# Shaping an antibody interface around ThiS

A glycine-rich tail poses an awkward chemical problem for a binder. It is flexible and has no side chains to grip, so it must be recognised through its backbone. The sulfur carrier protein ThiS ends in such a tail, and the neighbouring surface mixes hydrophobic side chains with charges of both signs.

Target sequence: MNLKINGNQIEVPASVKTVAELLTHLELDNRIVVVERNKDILQKDDHTDTSVFDGDQIEIVTFVGGG

Starting antibody Fv: VH: EVQLVESGGGLVQPGGSLRLSCAASGFNILIRDMNWVRQAPGKGLEWVGFILSVVDGFTTEYSTSVKGRFTISRDNSKNTLYLQMNSLRAEDTAVYYCARTSPKNYFLFWGQGTLVTVSS VL: DIQMTQSPSSLSASVGDRVTITCRASSSISSLHWYQQKPGKAPKLLIYDASTLQSGVPSRFSGSGSGTDYTLTISSLQPEDFATYYCQQYSDNTFTFGQGTKLEIK

Folding the sequences together gives this model.
């Protein structure tokens, strides 16, 4: 499945089905982030119940960068 | 299986330039923070710089010893990290490793390194 | 920048000895990691987060410490433990290694 993440085309495993699973795949589980899917800003509680589909546009805003 | 393979090392004269490559397999390089770490012969490990993942806008940072002379980049289509080294000096002689940052800011995955020798 | 100072710089010891290597940070840090490096090889992670043993690392290795003072202990030295050991931290968008401790086996 291909997603557009922060303006970049990125192939993710087919096992990634939700926004929460996408964040785990990106190693962002323990960071404070804001996720926008197809122009809709998601609340944190919605990450486990929001599906991702091929061709989705995802914007992730982080508040503390890693190394 | 995660693998990192550096290449492009060799002999170069002072003031010269060289580009190192790190070919990644088993993961997408764009979604991980990546680093260059070097080790002069008989000396300790020295962090050179990083490029952050797509989530952090591919932000780069460098050690003061190389800032202004070295540039880290990547190629999406080749799953490859680069280190462009300009204005090389004798003190840049080292084995250069690429390494992937883990979430707790340690390095579990390393390449085997490539030797750069800066000598007349 | 935070500077990391390891002690001792080198050490000779016998098989079966208890060995302690220290790492001191110039100011308080939140986390510290330990690596083993053998000649001609990339570093190998031993311990992360001061005290957590990496999978596959023998239980004779242990780590402790917080703030500025951290230790790596080998409880019963084995011949394969001949190596150089490094500590490492991350702060202020930079990674810093200690200068290394070379452990020689008699």
């Amino acid at each position: 499945m291909n997603l557009k993440i922060n303006g970049n085309q990125i192939e993710v495993p087919a096992s990634v089905k939700t926004v929460a699973e996408l964040l785990t795949h990106l190693e962002l589980d323990n960071r404070i982030v804001v996720v926008e899917r197809n122009k809709d800003i998601l609340q944190k509680d919605d990450h486990t119940d929001t599906s991702v589909f091929d061709g989705d546009q995802i914007e992730i805003v982080t508040f503390v960068g890693g190394g | 299986e995660v693998q990192l393979v550096e290449s492009g090392g060799g002999l170069v004269q002072p003031g010269g330039s060289l580009r190192l490559s790190c070919a990644a397999s088993g993961f997408n390089i764009l979604i991980r923070d990546m680093n260059w770490v070097r080790q002069a012969p008989g000396k300790g490990l020295e962090w050179v710089g990083f490029i952050l993942s797509v989530v952090d806008g591919f932000t780069t940072e460098y050690s003061t010893s190389v800032k202004g002379r070295f540039t880290i980049s990547r190629d999406n289509s080749k799953n490859t990290l680069y280190l462009q080294m300009n204005s090389l000096r004798a003190e840049d002689t080292a084995v250069y490793y690429c390494a992937r940052t883990s979430p707790k800011n340690y390095f579990l995955f390393w390449g085997q390194g490539t030797l750069v020798t800066v000598s007349s | 920048d935070i500077q990391m100072t390891q002690s001792p710089s080198s050490l000779s010891a016998s098989v079966g000895d208890r060995v302690t290597i220290t790492c001191r940070a110039s100011s308080s840090i939140s986390s510290l990691h330990w690596y083993q490096q053998k000649p001609g090889k990339a570093p190998k992670l031993l311990i992360y987060d001061a005290s957590t043993l990496q999978s596959g690392v023998p239980s004779r290795f242990s780590g402790s410490g917080s703030g500025t003072d951290y230790t790596l202990t080998i409880s019963s030295l084995q011949p394969e433990d001949f190596a150089t050991y490094y500590c490492q931290q991350y702060s202020d968008n930079t990674f810093t290694f200690g200068q290394g401790t070379k452990l020689e086996i008699k």

Binder residues carry the prefix HC (heavy chain) or LC (light chain) and are numbered sequentially along each chain; unprefixed residues belong to ThiS. All structures were computed, and effects on binding were predicted from those models rather than measured.

In the starting model, the heavy-chain loops CDR-H1 and CDR-H2 lay against the body of ThiS, while residues from both chains gathered around its terminal Gly67. Each mutant was built on the best design so far and compared with it.

## CDR-H3, between the tail and Glu27

Mutating HC Thr101 to Ser together with HC Asn105 to His made predicted binding stronger. Serine kept the threonine's hydrogen bond to the Gly67 backbone but no longer packed against that residue. Histidine both packed against Gly67 and hydrogen-bonded to its backbone, where asparagine had only grazed the tail. This closer engagement may explain the gain, although neither mutation was tested alone. Both were carried forward.

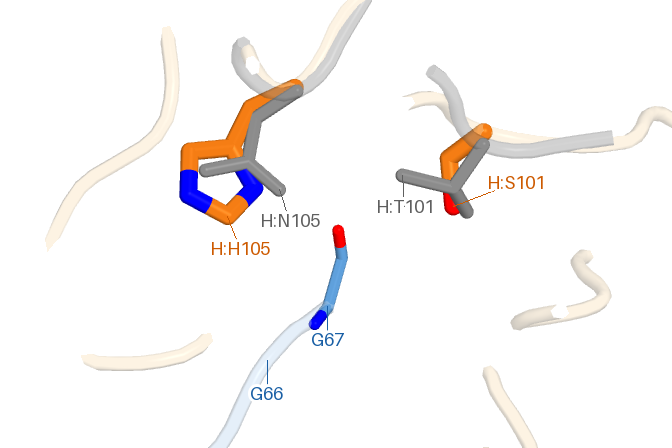
HC Thr101 to Ser and HC Asn105 to His beside Gly66 and Gly67, with old side chains in gray, new ones in orange and target residues in blue. These views use one predicted model apiece and draw its polar contacts as dashes; the text counts only contacts that most of the models share.

The HC Pro103 to Lys mutant ranked far worse. Lysine preserved the proline's contact with Glu27 and added a backbone hydrogen bond to it, but brought a positive charge close to Arg31. Packing was also lost between HC Val55 and Ile60 and between LC Tyr90 and Gly67, suggesting a disturbance beyond local repulsion.

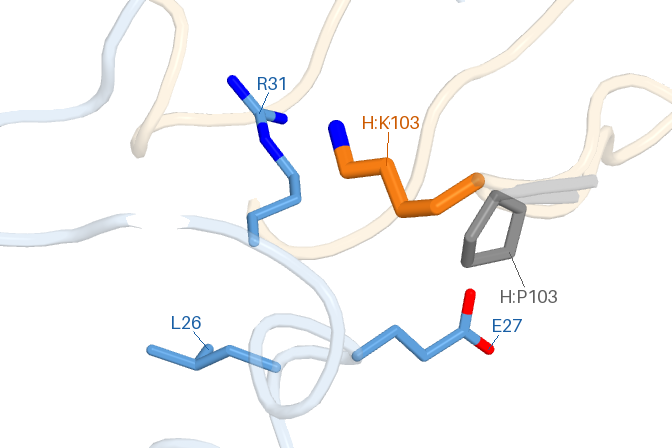
HC Pro103 to Lys, with target Leu26, Glu27 and Arg31.

HC Pro103 to Leu was likewise predicted to diminish binding greatly. Leucine lay against Arg31 instead of Glu27, and although HC Val54 gained contact with Ile5, LC Tyr90 again lost its packing against Gly67. Since a neutral replacement also fared badly, proline's compact, rigid ring probably helped to position the loop.

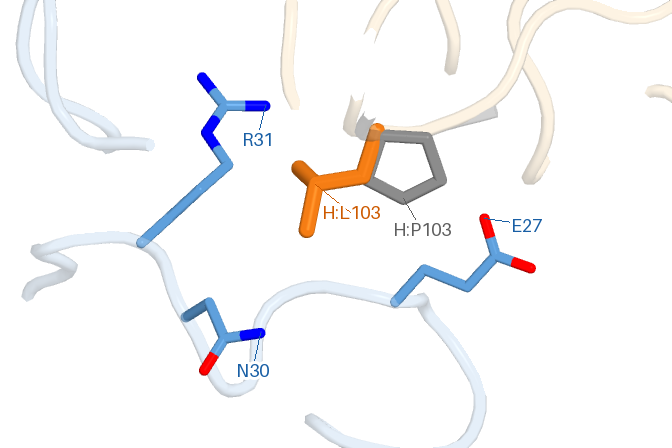
HC Pro103 to Leu, with target Glu27, Asn30 and Arg31.

## CDR-H2 along the strands and tail

With HC Phe50 to Tyr and HC Asp56 to Ser, predicted binding was much weaker. Tyrosine met Gly67 as phenylalanine had. Serine, however, only brushed Gly66, whereas aspartate had formed a salt bridge with Arg31 and hydrogen bonds to Thr62 and the Gly66 backbone. Losing this polar network was the likelier cause, though the pairing left that unproven.

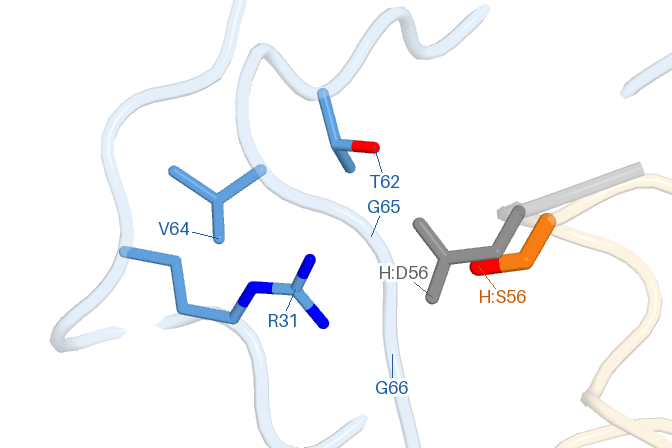
HC Asp56 to Ser, with target Arg31, Thr62 and Val64 through Gly66.

Combining HC Asp56 to Tyr with HC Arg100 to Pro gave a mutant that ranked far worse. It could not be placed reliably on ThiS, so its contacts were unknown. The arginine had scarcely touched Glu27, but a proline there could have distorted CDR-H3, compounding the removal of the charge that paired with Arg31.

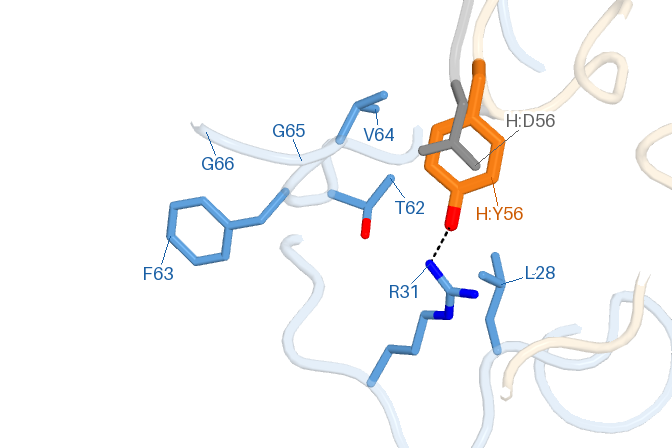
HC Asp56 to Tyr, with target Leu28, Arg31 and Thr62 through Gly66.

The mutant carrying HC Leu52 to Val and HC Phe58 to Met was predicted to bind much more weakly. Leucine had rested against Gly66 and phenylalanine against Asn8, and neither replacement held a consistent contact. Valine may have lacked the reach, and methionine the flat face, to cover these positions.

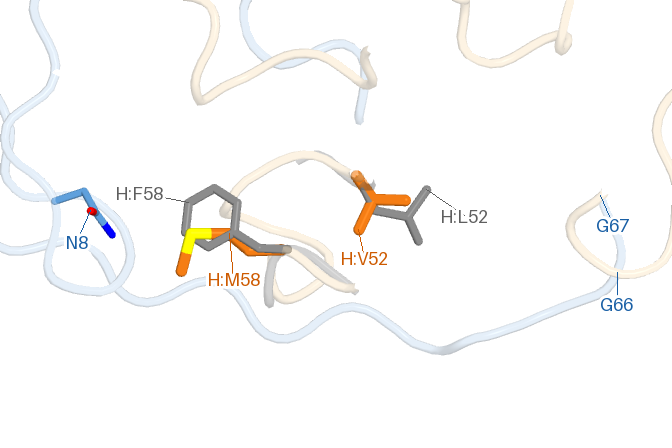
HC Leu52 to Val and HC Phe58 to Met, with target Asn8, Gly66 and Gly67.

## The helix end and the hydrophobic patch

Changing HC Arg32 to Tyr made predicted binding far weaker. Tyrosine reproduced the arginine's hydrogen bond to the His25 backbone and its packing against Glu27, but could not form its salt bridge. HC Arg100 paired with Glu27 instead, apparently without making up the loss.

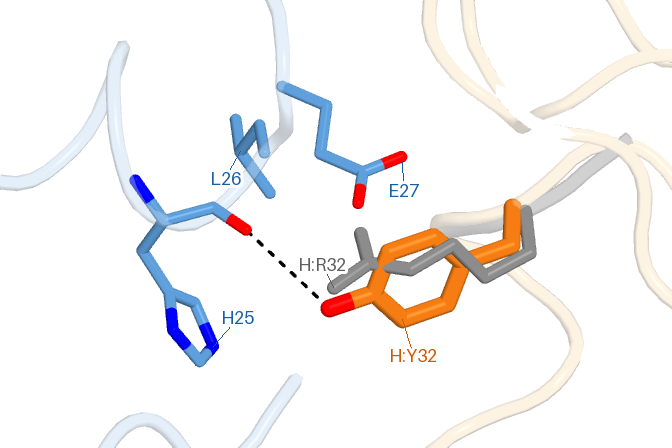
HC Arg32 to Tyr, with target His25, Leu26 and Glu27.

HC Val55 to Arg ranked far worse and left the binding geometry uncertain. Valine had nestled against Leu28 and Ile60, a nonpolar surface that presumably could not accommodate a long, charged side chain or repay the cost of stripping away its water.

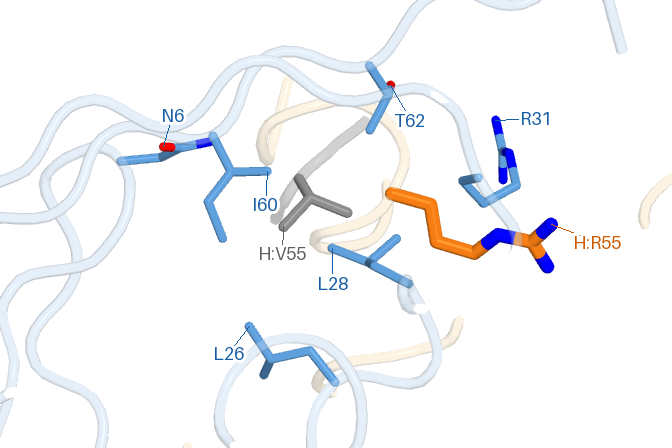
HC Val55 to Arg amid target residues including Leu28, Arg31 and Ile60.

## The pocket around the tail and its flanks

LC Tyr90 to Asn was predicted to diminish binding. Tyrosine had hydrogen-bonded to the Gly66 backbone and lain against Gly67, while the shorter asparagine made no lasting contact. HC His105 also lost its packing against Gly67, suggesting that the two chains held the tail cooperatively.

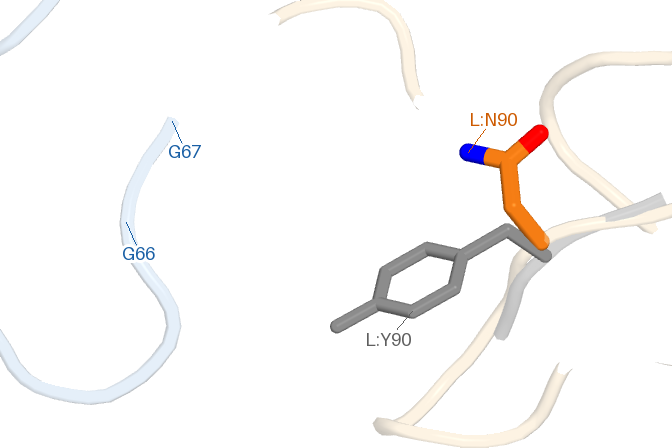
LC Tyr90 to Asn, with target Gly66 and Gly67.

Pairing HC Phe50 to Ser with HC Asp56 to Val led to much weaker predicted binding. Serine lost the ring's contact with Gly67, and valine exchanged the aspartate's salt bridge and hydrogen bonds for glancing contacts with Leu28, Arg31 and Thr62. LC Tyr90 also stopped packing against Gly67. HC Val55 gained a backbone hydrogen bond to Asn6 and contact with Leu26, evidently too little to compensate.

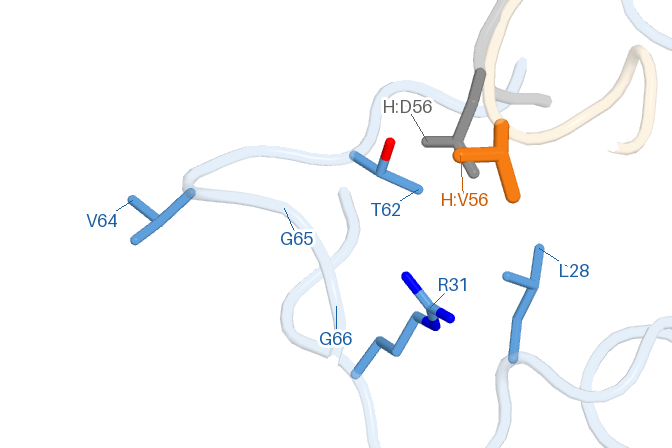
HC Asp56 to Val, with target Leu28, Arg31, Thr62 and Val64 through Gly66.

The combination of HC Phe58 to Asp and HC Ser101 to Leu ranked far worse. Aspartate gave up the contact with Asn8, and leucine touched Gly67 but had no hydroxyl to maintain the serine's hydrogen bond. Either loss, or both, could have been responsible.

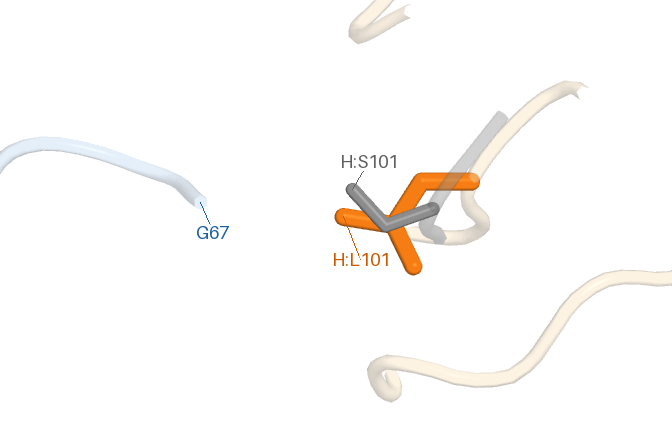
HC Ser101 to Leu, with target Gly67.

HC Ile31 to Met with HC Ser101 to Ala was predicted to diminish binding sharply, and no dependable model of the complex emerged. Isoleucine had fitted against Ile10, His25 and Leu26, where the more flexible methionine may have sat less well. Alanine, meanwhile, removed the hydroxyl available to Gly67.

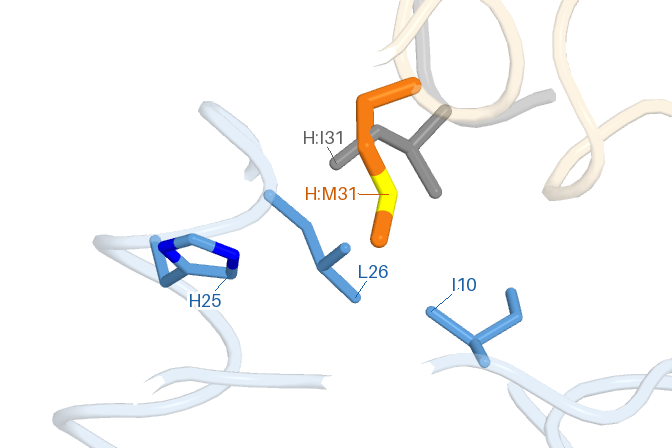
HC Ile31 to Met, with target Ile10, His25 and Leu26.

The HC Asp33 to Asn mutant was predicted to bind more tightly and became the best design so far. Packing against Gly67 persisted, while the hydrogen bond moved from the backbone of Gly67 to that of Gly66. A neutral amide can donate to backbone oxygens, and it plausibly suited the vicinity of the target's terminal carboxylate better than another negative charge did.

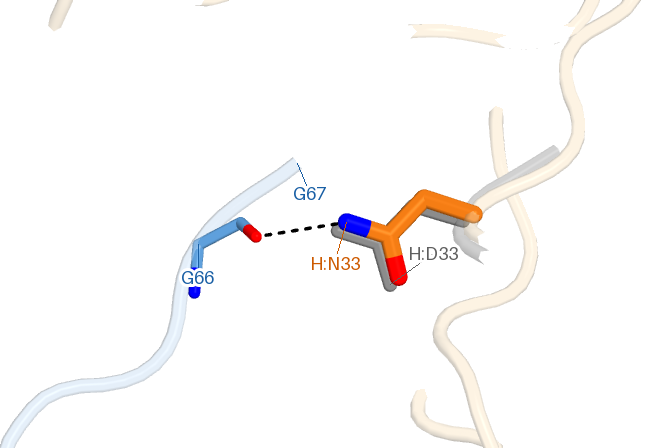
HC Asp33 to Asn, with target Gly66 and Gly67.

## The charged flanks and neighbouring loops

Predicted binding became far weaker with HC Arg32 to Lys and LC Phe95 to Gln. Lysine retained the salt bridge to Glu27 but not the hydrogen bond to His25, and glutamine lost the ring's contact with Gly67. HC Asn33, HC Phe50 and HC Leu52 also ceased to pack against the tail. The pocket seemed to have loosened, although neither mutation could be singled out.

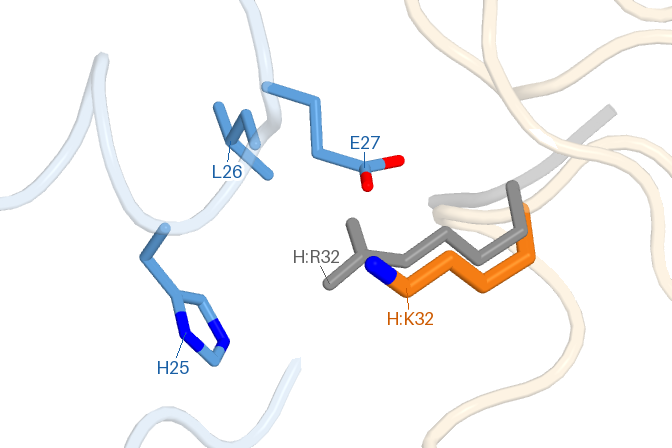
HC Arg32 to Lys, with target His25, Leu26 and Glu27.

A mutant combining HC Asp56 to Ser and HC Pro103 to Ile ranked far worse. Aspartate had engaged Arg31 and Thr62, and proline Glu27, but the new complex was too uncertain for its contacts to be read. The outcome agreed with earlier mutants involving these positions.

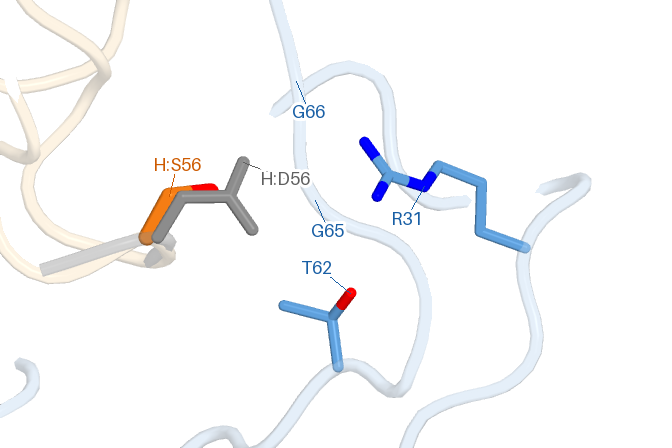
HC Asp56 to Ser, with target Arg31, Thr62, Gly65 and Gly66.

HC Ser53 to Leu with LC Asp92 to Asn was predicted to boost binding, and both mutations were kept. Leucine lightly touched Leu26, Leu28 and Arg31, where serine had made no stable contact, while LC residue 92 engaged ThiS in neither form. These contacts did little to explain the gain; added hydrophobic cover and reduced negative charge were both possibilities.

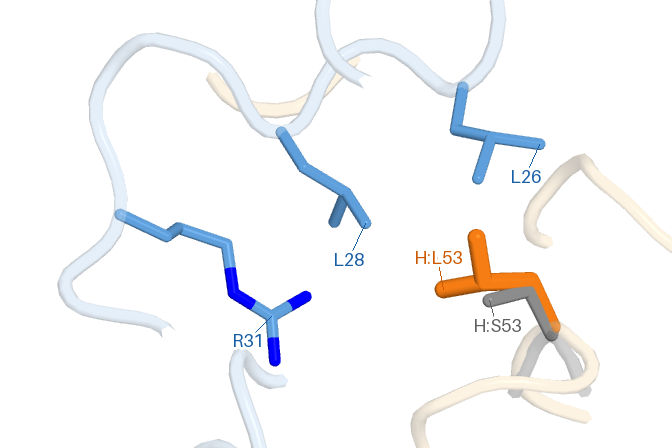
HC Ser53 to Leu, with target Leu26, Leu28 and Arg31.

## The interface as a whole

The best design overall carried HC Asp33 to Asn, HC Ser53 to Leu, HC Thr101 to Ser, HC Asn105 to His and LC Asp92 to Asn. It ranked far better than the start, and its interface was predicted with confidence.

Final sequence: VH: EVQLVESGGGLVQPGGSLRLSCAASGFNILIRNMNWVRQAPGKGLEWVGFILLVVDGFTTEYSTSVKGRFTISRDNSKNTLYLQMNSLRAEDTAVYYCARSSPKHYFLFWGQGTLVTVSS VL: DIQMTQSPSSLSASVGDRVTITCRASSSISSLHWYQQKPGKAPKLLIYDASTLQSGVPSRFSGSGSGTDYTLTISSLQPEDFATYYCQQYSNNTFTFGQGTKLEIK

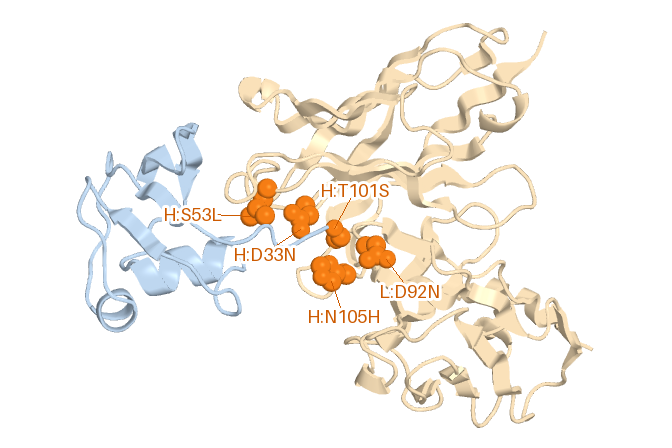
The final complex, with ThiS in pale blue, the binder in pale orange and side chains that differ from the start as orange spheres.

Around the glycine tail, the predictions favoured a pocket combining neutral hydrogen-bonding groups with aromatic and aliphatic walls. HC Asn33, HC Ser101, HC His105 and LC Tyr90 bonded to the target backbone, while HC Phe50, HC Leu52 and LC Phe95 enclosed it.

On the body of ThiS, they favoured complementary charges, with HC Arg32 facing Glu27 and HC Asp56 facing Arg31. Branched hydrophobic residues at HC positions 31, 54 and 55 covered the surface around Ile10, Leu26, Leu28 and Ile60, supported by HC Phe58 against Asn8 and HC Pro103 beside Glu27. The predictions argued against removing either salt bridge, replacing that proline, putting a bulky charge at HC position 55 or stripping rings from the tail pocket, although some of this evidence came only from paired mutations.